Nanobody edits against a Bacteroidota acylphosphatase

The nanobody covers a patch of this Bacteroidota acylphosphatase where one face of a helix lies beside several beta strands. The surface mixes hydrophobic and polar side chains with exposed backbone. All structures and outcomes here are computed predictions of the interface, not measurements.

Target sequence: MIQSIQLVITGRVQGVFYRASMRDKAEALGASGFVQNREDGSVYAEIEGEAQVLGKLIDWCHAGPAGARVDGVKATHQPAKGYQGFAIRRS

Starting nanobody: QVQLVESGGGLVQAEGSLRLSCLVSGDVNDFGQLGWYRQAPGKQREFVARIGYSGGITYADSVRGRFTISKDNSKKTLYLQMGSLQPEDTAVYYCRLQGDRTYWGQGTQVTVSS

Structure prediction before any mutation:
Amino acid sequence: MIQSIQLVITGRVQGVFYRASMRDKAEALGASGFVQNREDGSVYAEIEGEAQVLGKLIDWCHAGPAGARVDGVKATHQPAKGYQGFAIRRS
Amino acid sequence: QVQLVESGGGLVQAEGSLRLSCLVSGDVNDFGQLGWYRQAPGKQREFVARIGYSGGITYADSVRGRFTISKDNSKKTLYLQMGSLQPEDTAVYYCRLQGDRTYWGQGTQVTVSS
């Protein structure tokens, strides 16, 4: 069953290659969706895939790339949107 | 609100065992990463073990092979089984949840005598 989850990732998470690293991880795991920076300094993402795939991606999000300091990851379930692939979006 | 309550600490002889529990209560909208940290007197709080949302487990090198982290999602409880305890394991042990933000428990004292 495909699940869809919104993520709000807070901390020192912009300017540290978070979005590019997340896309790479999502592609390696086979998750779909997108990631973008927000004006408040957070990273926003929507991720879709099988529950086990998304759980592994969320665990990665709690750590982030080496330059990041993640303070929290807020996950909220949503109806599936049918994303194909994983993209970095602007605003 | 989210609350973390540790229990199971106490005084134990070297080479002994203890099992710590951490009850997670409140309005938790997902299971983030749960973990154990410890702080000995005069030292910084240090990582002990972590179990991720997907069940992936990480241990500090100093406890690998002696400690086992686990969770029971139905009881909202995190566990730390501590074996082969040594005096240097003496510390206050803290439960940590990193979810929408980071939450800490009050800690439980573990004292290992020789």
């Amino acid at each position: 069953m495909i699940q869809s989850i919104q993520l709000v990732i807070t901390g020192r998470v912009q300017g540290v290659f978070y979005r590019a690293s997340m896309r790479d991880k999502a592609e390696a795991l086979g998750a779909s969706g997108f990631v973008q920076n927000r004006e408040d300094g957070s990273v926003y993402a929507e991720i879709e895939g099988e529950a086990q795939v998304l759980g592994k991606l969320i665990d990665w999000c709690h750590a982030g790339p080496a330059g990041a300091r993640v303070d929290g990851v807020k996950a909220t379930h949503q109806p599936a949107k049918g994303y194909q692939g994983f993209a970095i979006r602007r605003s | 609100q989210v609350q973390l309550v540790e229990s199971g600490g106490g005084l134990v002889q070297a080479e002994g065992s203890l099992r710590l529990s951490c009850l997670v209560s409140g309005d938790v909208n997902d299971f983030g990463q749960l973990g154990w940290y410890r702080q000995a007197p005069g030292k910084q709080r240090e990582f002990v073990a972590r179990i991720g949302y997907s069940g992936g487990i990480t241990y500090a090198d100093s406890v690998r092979g002696r400690f086992t982290i686990s969770k029971d999602n139905s009881k909202k409880t995190l566990y730390l089984q501590m074996g082969s305890l040594q005096p240097e394991d003496t510390a206050v042990y803290y439960c940590r949840l990193q979810g929408d933000r980071t939450y800490w428990g009050q800690g439980t004292q573990v004292t290992v005598s020789s």

Residues are numbered sequentially along each chain, not by an antibody scheme. Every edit is in the nanobody, whose binding loops are CDR1, CDR2 and CDR3. Each candidate is made from and compared with the working design, the best so far.

1. Q: What is the expected effect on binding of serine 54 to threonine with glycine 99 to tryptophan? A: Binding is expected to improve, and both edits are kept. In CDR3, Trp99 retains glycine's backbone hydrogen bond with target Val73 and adds packing against target Lys74. In CDR2, Thr54 still meets target Gly55 but loses serine's contacts with Lys56 and Asp59. Nanobody Gln98 also trades a bond to the target's His62 backbone for one to Val70. The new packing may outweigh the losses, but neither edit is tested alone here.

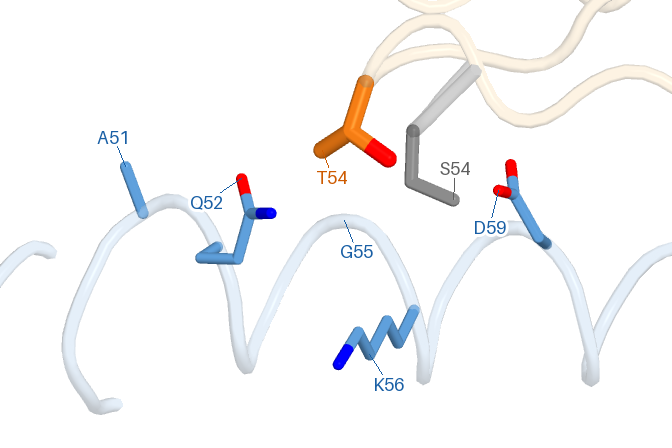
Serine 54 to threonine near target Gly55, Lys56 and Asp59, with the old side chain gray, the new one orange and target residues blue. Only one of the repeated predictions is pictured each time, with dashes for its possible hydrogen bonds; the text follows the consensus of the predictions, so the two can differ.

2. Q: Is predicted binding diminished by aspartate 30 to isoleucine, phenylalanine 31 to leucine and tryptophan 99 to glycine? A: Yes, severely, and the working design stays. The candidate has no reliable pose. In CDR1, Asp30 has no steady contact to lose, whereas Phe31 nestles against target Ile5, Ile58, Ala75, Thr76 and His77. A smaller leucine may fill that site poorly, though the three edits cannot be separated.

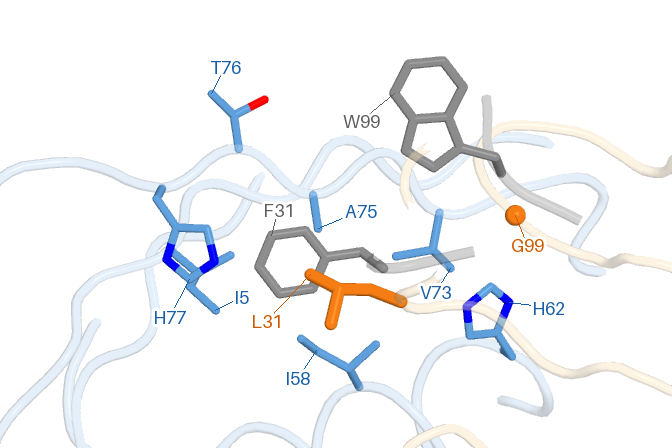
Phenylalanine 31 to leucine and tryptophan 99 to glycine, with target Ile5, Ile58, Val73 and His77.

3. Q: Would phenylalanine 31 to tyrosine with glycine 32 to asparagine help or hurt the modelled interaction? A: Help, and both carry forward. Tyr31 keeps most of the ring's packing and gains hydrogen bonds to target His77 and, through its own backbone, His62. Asn32 only grazes that same His62. Nanobody Thr54 gains contacts with target Lys56 and Asp59, while Trp99 leaves target Lys74 and Gln98 loses its bond to target Val70. A ring with a polar tip plausibly suits a hydrophobic site bordered by histidine.

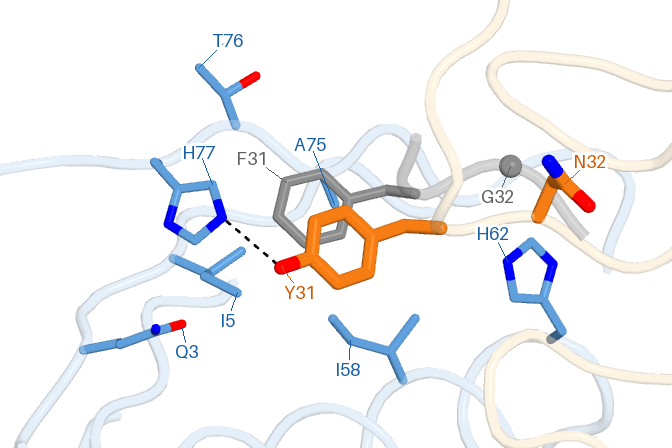
Phenylalanine 31 to tyrosine and glycine 32 to asparagine, with target Ile5, Ile58, His62 and His77.

4. Q: Does tryptophan 99 to glycine weaken or strengthen predicted binding? A: Neither; it holds about steady, and Trp99 stays. Both residues make the same backbone hydrogen bond with target Val73. The large ring no longer rests on the target in this working design, which probably explains why removing it matters so little.

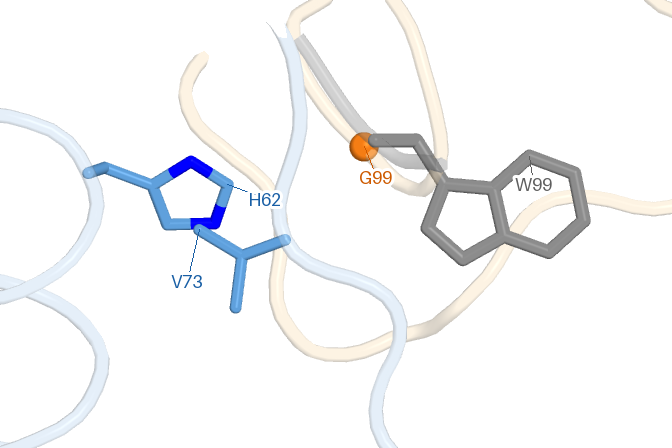
Tryptophan 99 to glycine beside target His62 and Val73.

5. Q: With arginine 101 to tyrosine and threonine 102 to glutamate, is modelled binding tightened or loosened? A: Greatly loosened, by the look of it, so both are dropped. No dependable pose emerges. In the working design's CDR3, Arg101 only brushes target Asp71 and Gly72, but Thr102 bonds to the Asp71 backbone through both its backbone and its side chain. Glutamate might forfeit the hydroxyl's bond and bring like charges together, although the tyrosine could also contribute.

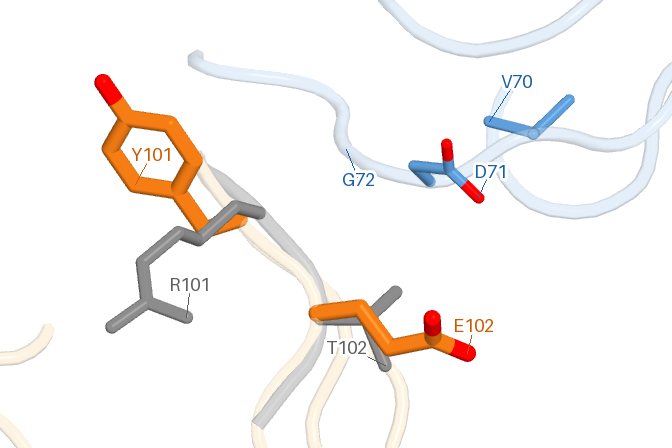
Arginine 101 to tyrosine and threonine 102 to glutamate, overlaid on the earlier pose near target Val70, Asp71 and Gly72.

6. Q: What should arginine 96 to lysine do to binding? A: It is predicted to enhance binding, and Lys96 joins the working design. Arg96, at the base of CDR3, has only a glancing contact with target Val70, and lysine has no steady one. The positive charge is preserved, and the contacts do not explain the gain.

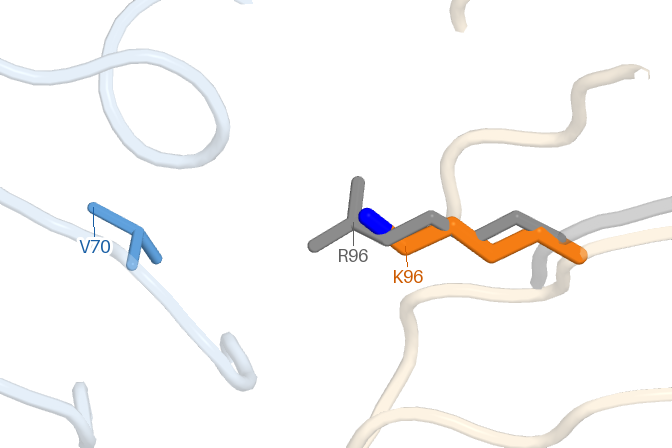
Arginine 96 to lysine near target Val70.

7. Q: Is computed binding diminished in the tyrosine 31 to histidine candidate? A: Yes, sharply, so Tyr31 stays. His31 keeps the packing with target Ile58 and the backbone bond to His62, but loses Ile5, Ala75 and His77. The smaller, more polar ring seems unable to span the site between helix and strands.

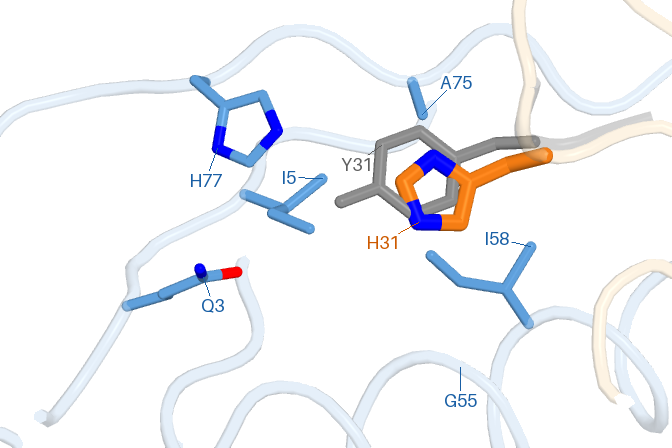
Tyrosine 31 to histidine among target Ile5, Ile58, Ala75 and His77.

8. Q: Would tyrosine 31 to glutamine with glycine 52 to alanine help or hurt? A: They are predicted to hurt badly, and neither is kept. The model finds no convincing pose. Glutamine lacks the flat ring that lies against target Ile5 and Ile58, a likely cost. Gly52 in CDR2 hardly reaches target Asp59, and the added methyl group's effect is unknown.

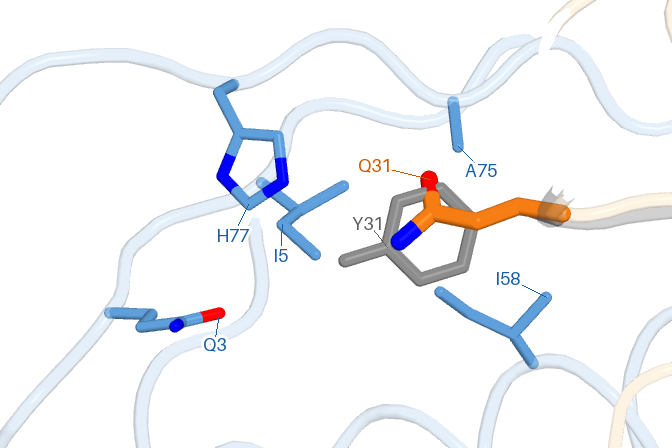
Tyrosine 31 to glutamine, overlaid on the earlier pose near target Ile5, Ile58 and His77.

9. Q: Do tyrosine 31 to phenylalanine and asparagine 32 to leucine weaken or strengthen modelled binding? A: They weaken it greatly and are set aside. Phe31 packs against the same target residues as tyrosine, yet the hydrogen bonds to His77 and His62 vanish. Leu32, like asparagine, only skims target His62. This suggests that packing alone falls short at position 31, though leucine may share responsibility.

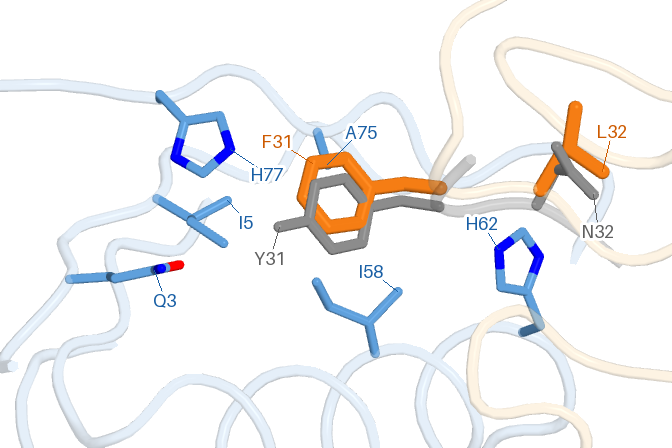
Tyrosine 31 to phenylalanine and asparagine 32 to leucine, with target Ile5, Ile58, His62 and His77.

10. Q: With tyrosine 31 to methionine and aspartate 100 to asparagine, is predicted binding tightened or loosened? A: Much loosened, it appears, and the working design stands. Of tyrosine's target partners, flexible Met31 retains only Ala75. Asn100 in CDR3 rests against target Lys74 as aspartate does, but without the complementary charge. Either change could be costly.

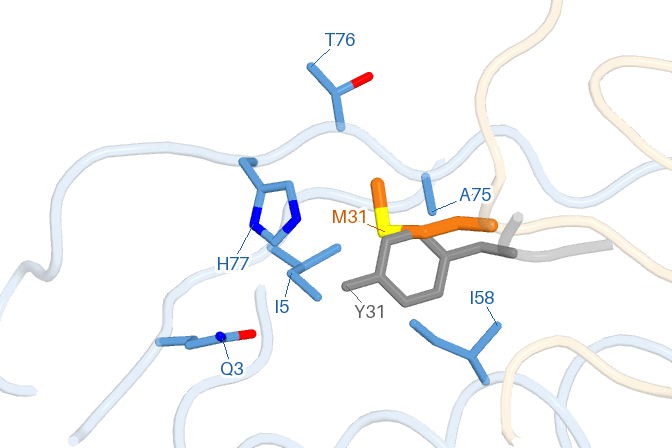
Tyrosine 31 to methionine near target Ile5, Ile58, Ala75 and His77.

11. Q: What is the expected effect of tyrosine 31 to threonine with glutamine 98 to lysine? A: Binding is expected to fall steeply, so neither carries forward. Short Thr31 packs against target Ala75 and bonds to its backbone, leaving tyrosine's other partners behind. In CDR3, Lys98 bonds to the target backbone at His62 and Val70, but loses glutamine's bond to the His62 side chain and its packing with Val70 and Asp71. The new bonds apparently cannot compensate.

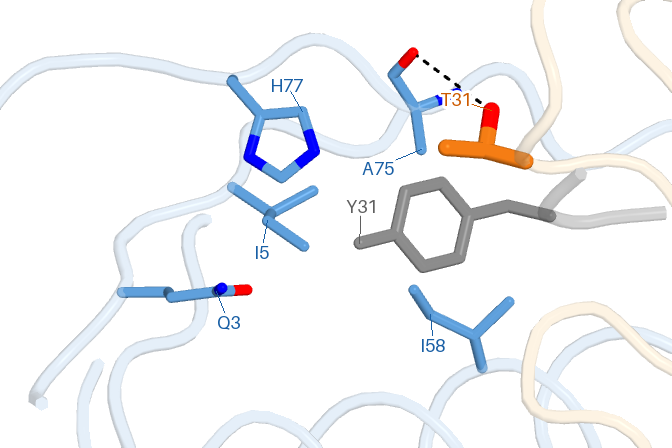
Tyrosine 31 to threonine near target Ile5, Ile58, Ala75 and His77.

12. Q: Is predicted binding diminished by asparagine 32 to serine with glutamine 33 to leucine? A: Yes, substantially, and both are discarded. Ser32 keeps a faint contact with target His62 and loses one with Asp59, while Leu33 leans on His62 as glutamine does. Such small contact changes do not account for so large a drop.

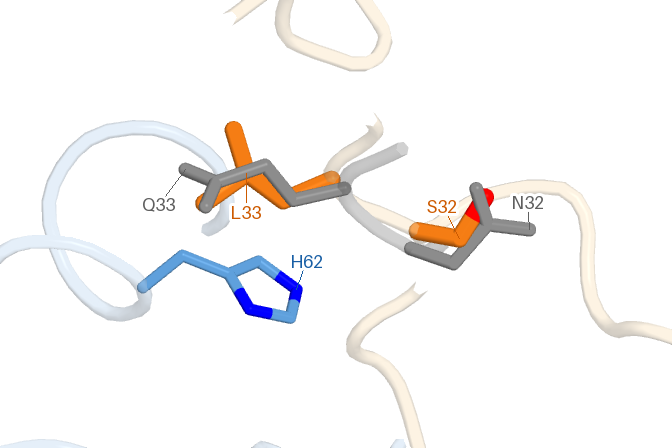
Asparagine 32 to serine and glutamine 33 to leucine beside target His62.

13. Q: Would tyrosine 31 to histidine with tyrosine 53 to leucine help or hurt the computed interaction? A: Hurt, by a wide margin, so both tyrosines stay. This time His31 keeps the hydrogen bonds to target His62 and His77, but no longer packs against Ile5 or His77. In CDR2, Leu53 preserves the contacts with target Gly55 and Asp59 and adds Ile58. Hydrogen bonds at position 31 seem insufficient without the full packing, although leucine's share is unknown.

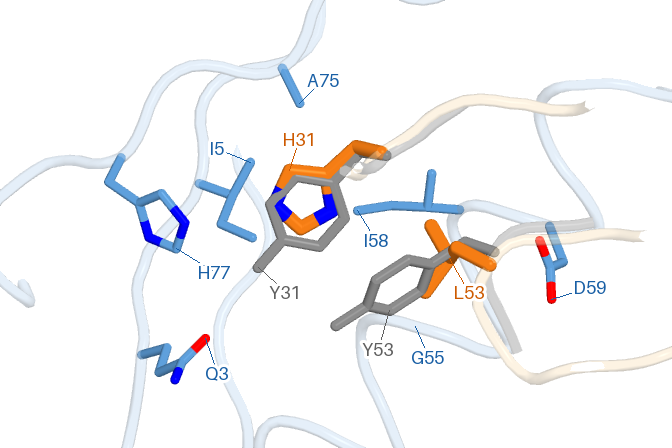
Tyrosine 31 to histidine and tyrosine 53 to leucine, with target Ile5, Gly55, Ile58, Asp59 and His77.

14. Q: Do asparagine 29 to aspartate, tyrosine 31 to phenylalanine and glycine 55 to phenylalanine weaken or strengthen predicted binding? A: They weaken it markedly, and none is kept. Asp29 in CDR1 lacks asparagine's hydrogen-bond donor and loses the bond to the target's Ala75 backbone. Phe31 again keeps the packing without the hydrogen bonds. Nanobody Phe55 in CDR2, like glycine, scarcely meets target Asp59. The missing CDR1 bonds are a plausible cause.

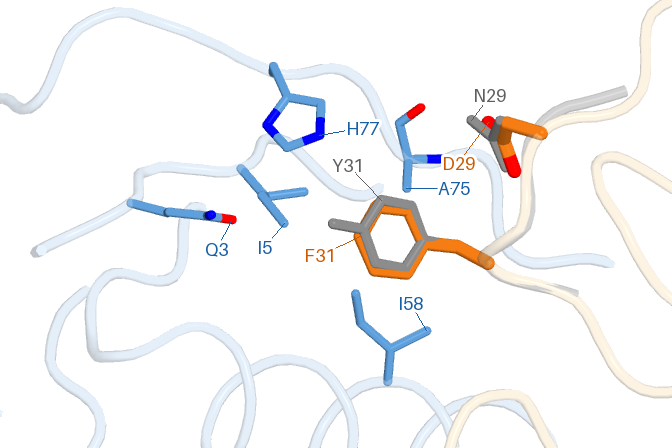
Asparagine 29 to aspartate and tyrosine 31 to phenylalanine, with target Ile5, Ile58, Ala75 and His77.

15. Q: With tyrosine 31 to glutamine alone, is modelled binding tightened or loosened? A: Far looser, by the look of it, and Tyr31 remains. Gln31 reaches target Ile58 and Ala75 but loses Ile5, His77 and the bond to His62. Nanobody Thr54 also slips off target Lys56. This edit is enough by itself to cause a large drop, suggesting that a flexible amide cannot replace the ring and its hydroxyl.

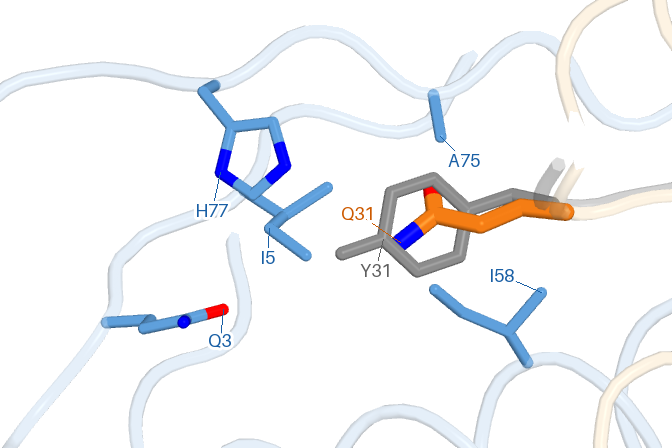
Tyrosine 31 to glutamine among target Ile5, Ile58, Ala75 and His77.

16. Q: How are tyrosine 31 to glycine and threonine 54 to isoleucine expected to affect binding? A: They are expected to diminish it greatly, and both are dropped. Gly31 retains only the backbone bond to target His62, and nanobody Asn29 loses its bond to target Ala75. Ile54, which has no hydroxyl, keeps target Gly55 but gives up Lys56 and the bonds to Asp59. Both loops lose contacts, so both edits may contribute.

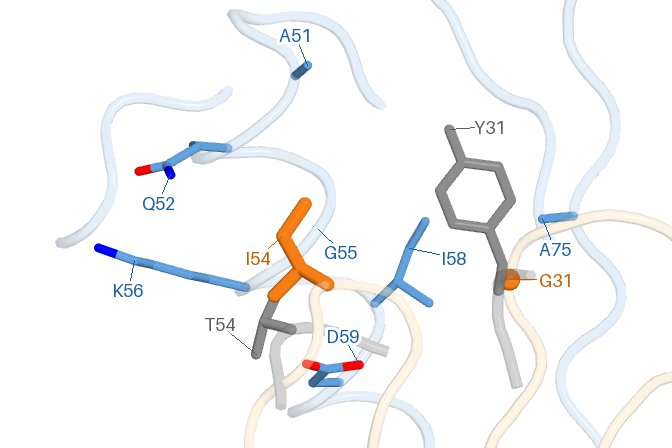
Tyrosine 31 to glycine and threonine 54 to isoleucine, with target Gly55, Lys56, Ile58, Asp59 and Ala75.

17. Q: Is predicted binding diminished by glutamine 33 to valine, glycine 52 to leucine and tryptophan 99 to serine? A: No, it is enhanced, and all three enter the working design. Val33 keeps the packing against target His62, and Ser99 keeps the backbone bond with target Val73. Leu52 turns glycine's marginal contact with target Asp59 into real packing. A closer fit to the helix may explain the gain, but no candidate isolates it.

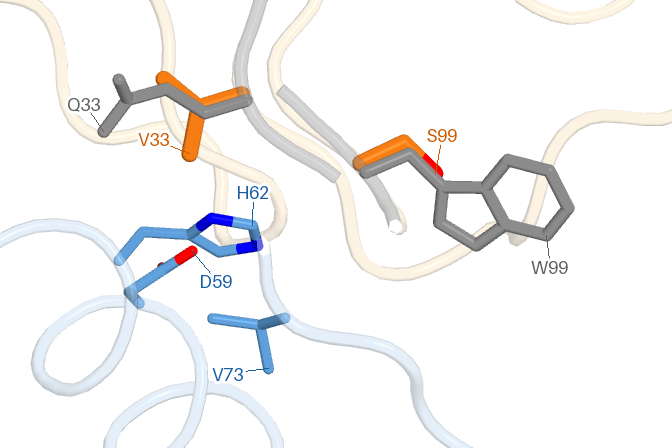
Glutamine 33 to valine and tryptophan 99 to serine, with target Asp59, His62 and Val73.

18. Q: Would tyrosine 53 to histidine help or hurt the modelled interaction? A: Hurt, severely, so Tyr53 stays. The candidate has no trustworthy pose. Tyr53 lies over target Gly55 and bonds through its backbone to Asp59. Glycine leaves an open spot on the helix, which tyrosine's broad ring may cover better than a smaller, more polar one.

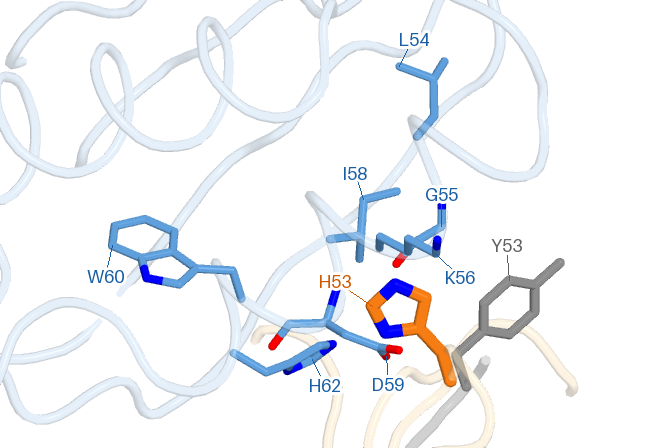
Tyrosine 53 to histidine, overlaid on the earlier pose near target Gly55, Ile58 and Asp59.

The best design overall is candidate 17, with a confidently modelled interface and far better predicted binding than the start. It differs from the start at Tyr31, Asn32, Val33, Leu52, Thr54, Lys96 and Ser99.

Final nanobody: QVQLVESGGGLVQAEGSLRLSCLVSGDVNDYNVLGWYRQAPGKQREFVARILYTGGITYADSVRGRFTISKDNSKKTLYLQMGSLQPEDTAVYYCKLQSDRTYWGQGTQVTVSS

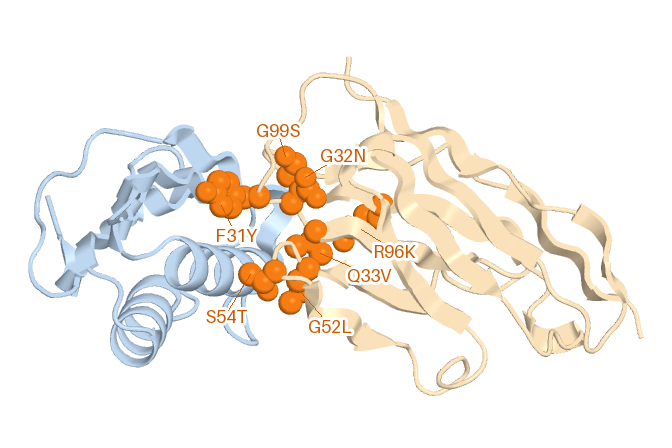
The final complex, with the target pale blue, the nanobody pale orange and side chains that differ from the start as orange spheres.

The predictions favor tyrosine at nanobody position 31 most clearly. It combines packing against target Ile5, Ile58, Ala75 and His77 with hydrogen bonds to His77 and His62, and every candidate that replaces it fares far worse. Nearby, Asn29 supplies a donor to the target's Ala75 backbone.

Along the helix, they favor Tyr53 over target Gly55 and a small hydroxyl side chain at position 54 for target Asp59. Leu52 against target Asp59 and Val33 against target His62 also fit, though they are supported only as part of a group of edits.

In CDR3, the favored design has Gln98 bonding to target His62, Asp100 beside target Lys74 and Thr102 bonding to the target's Asp71 backbone. Position 99 meets target Val73 through its backbone and tolerates large or small side chains. Lysine is preferred to arginine at 96, for reasons the contacts leave open.

The predictions argue most directly against histidine or glutamine at 31 and histidine at 53. With less certainty, because these edits come in combinations, they also discourage removing the hydrogen-bonding groups at 29, 31 and 54, or placing an acid at 102.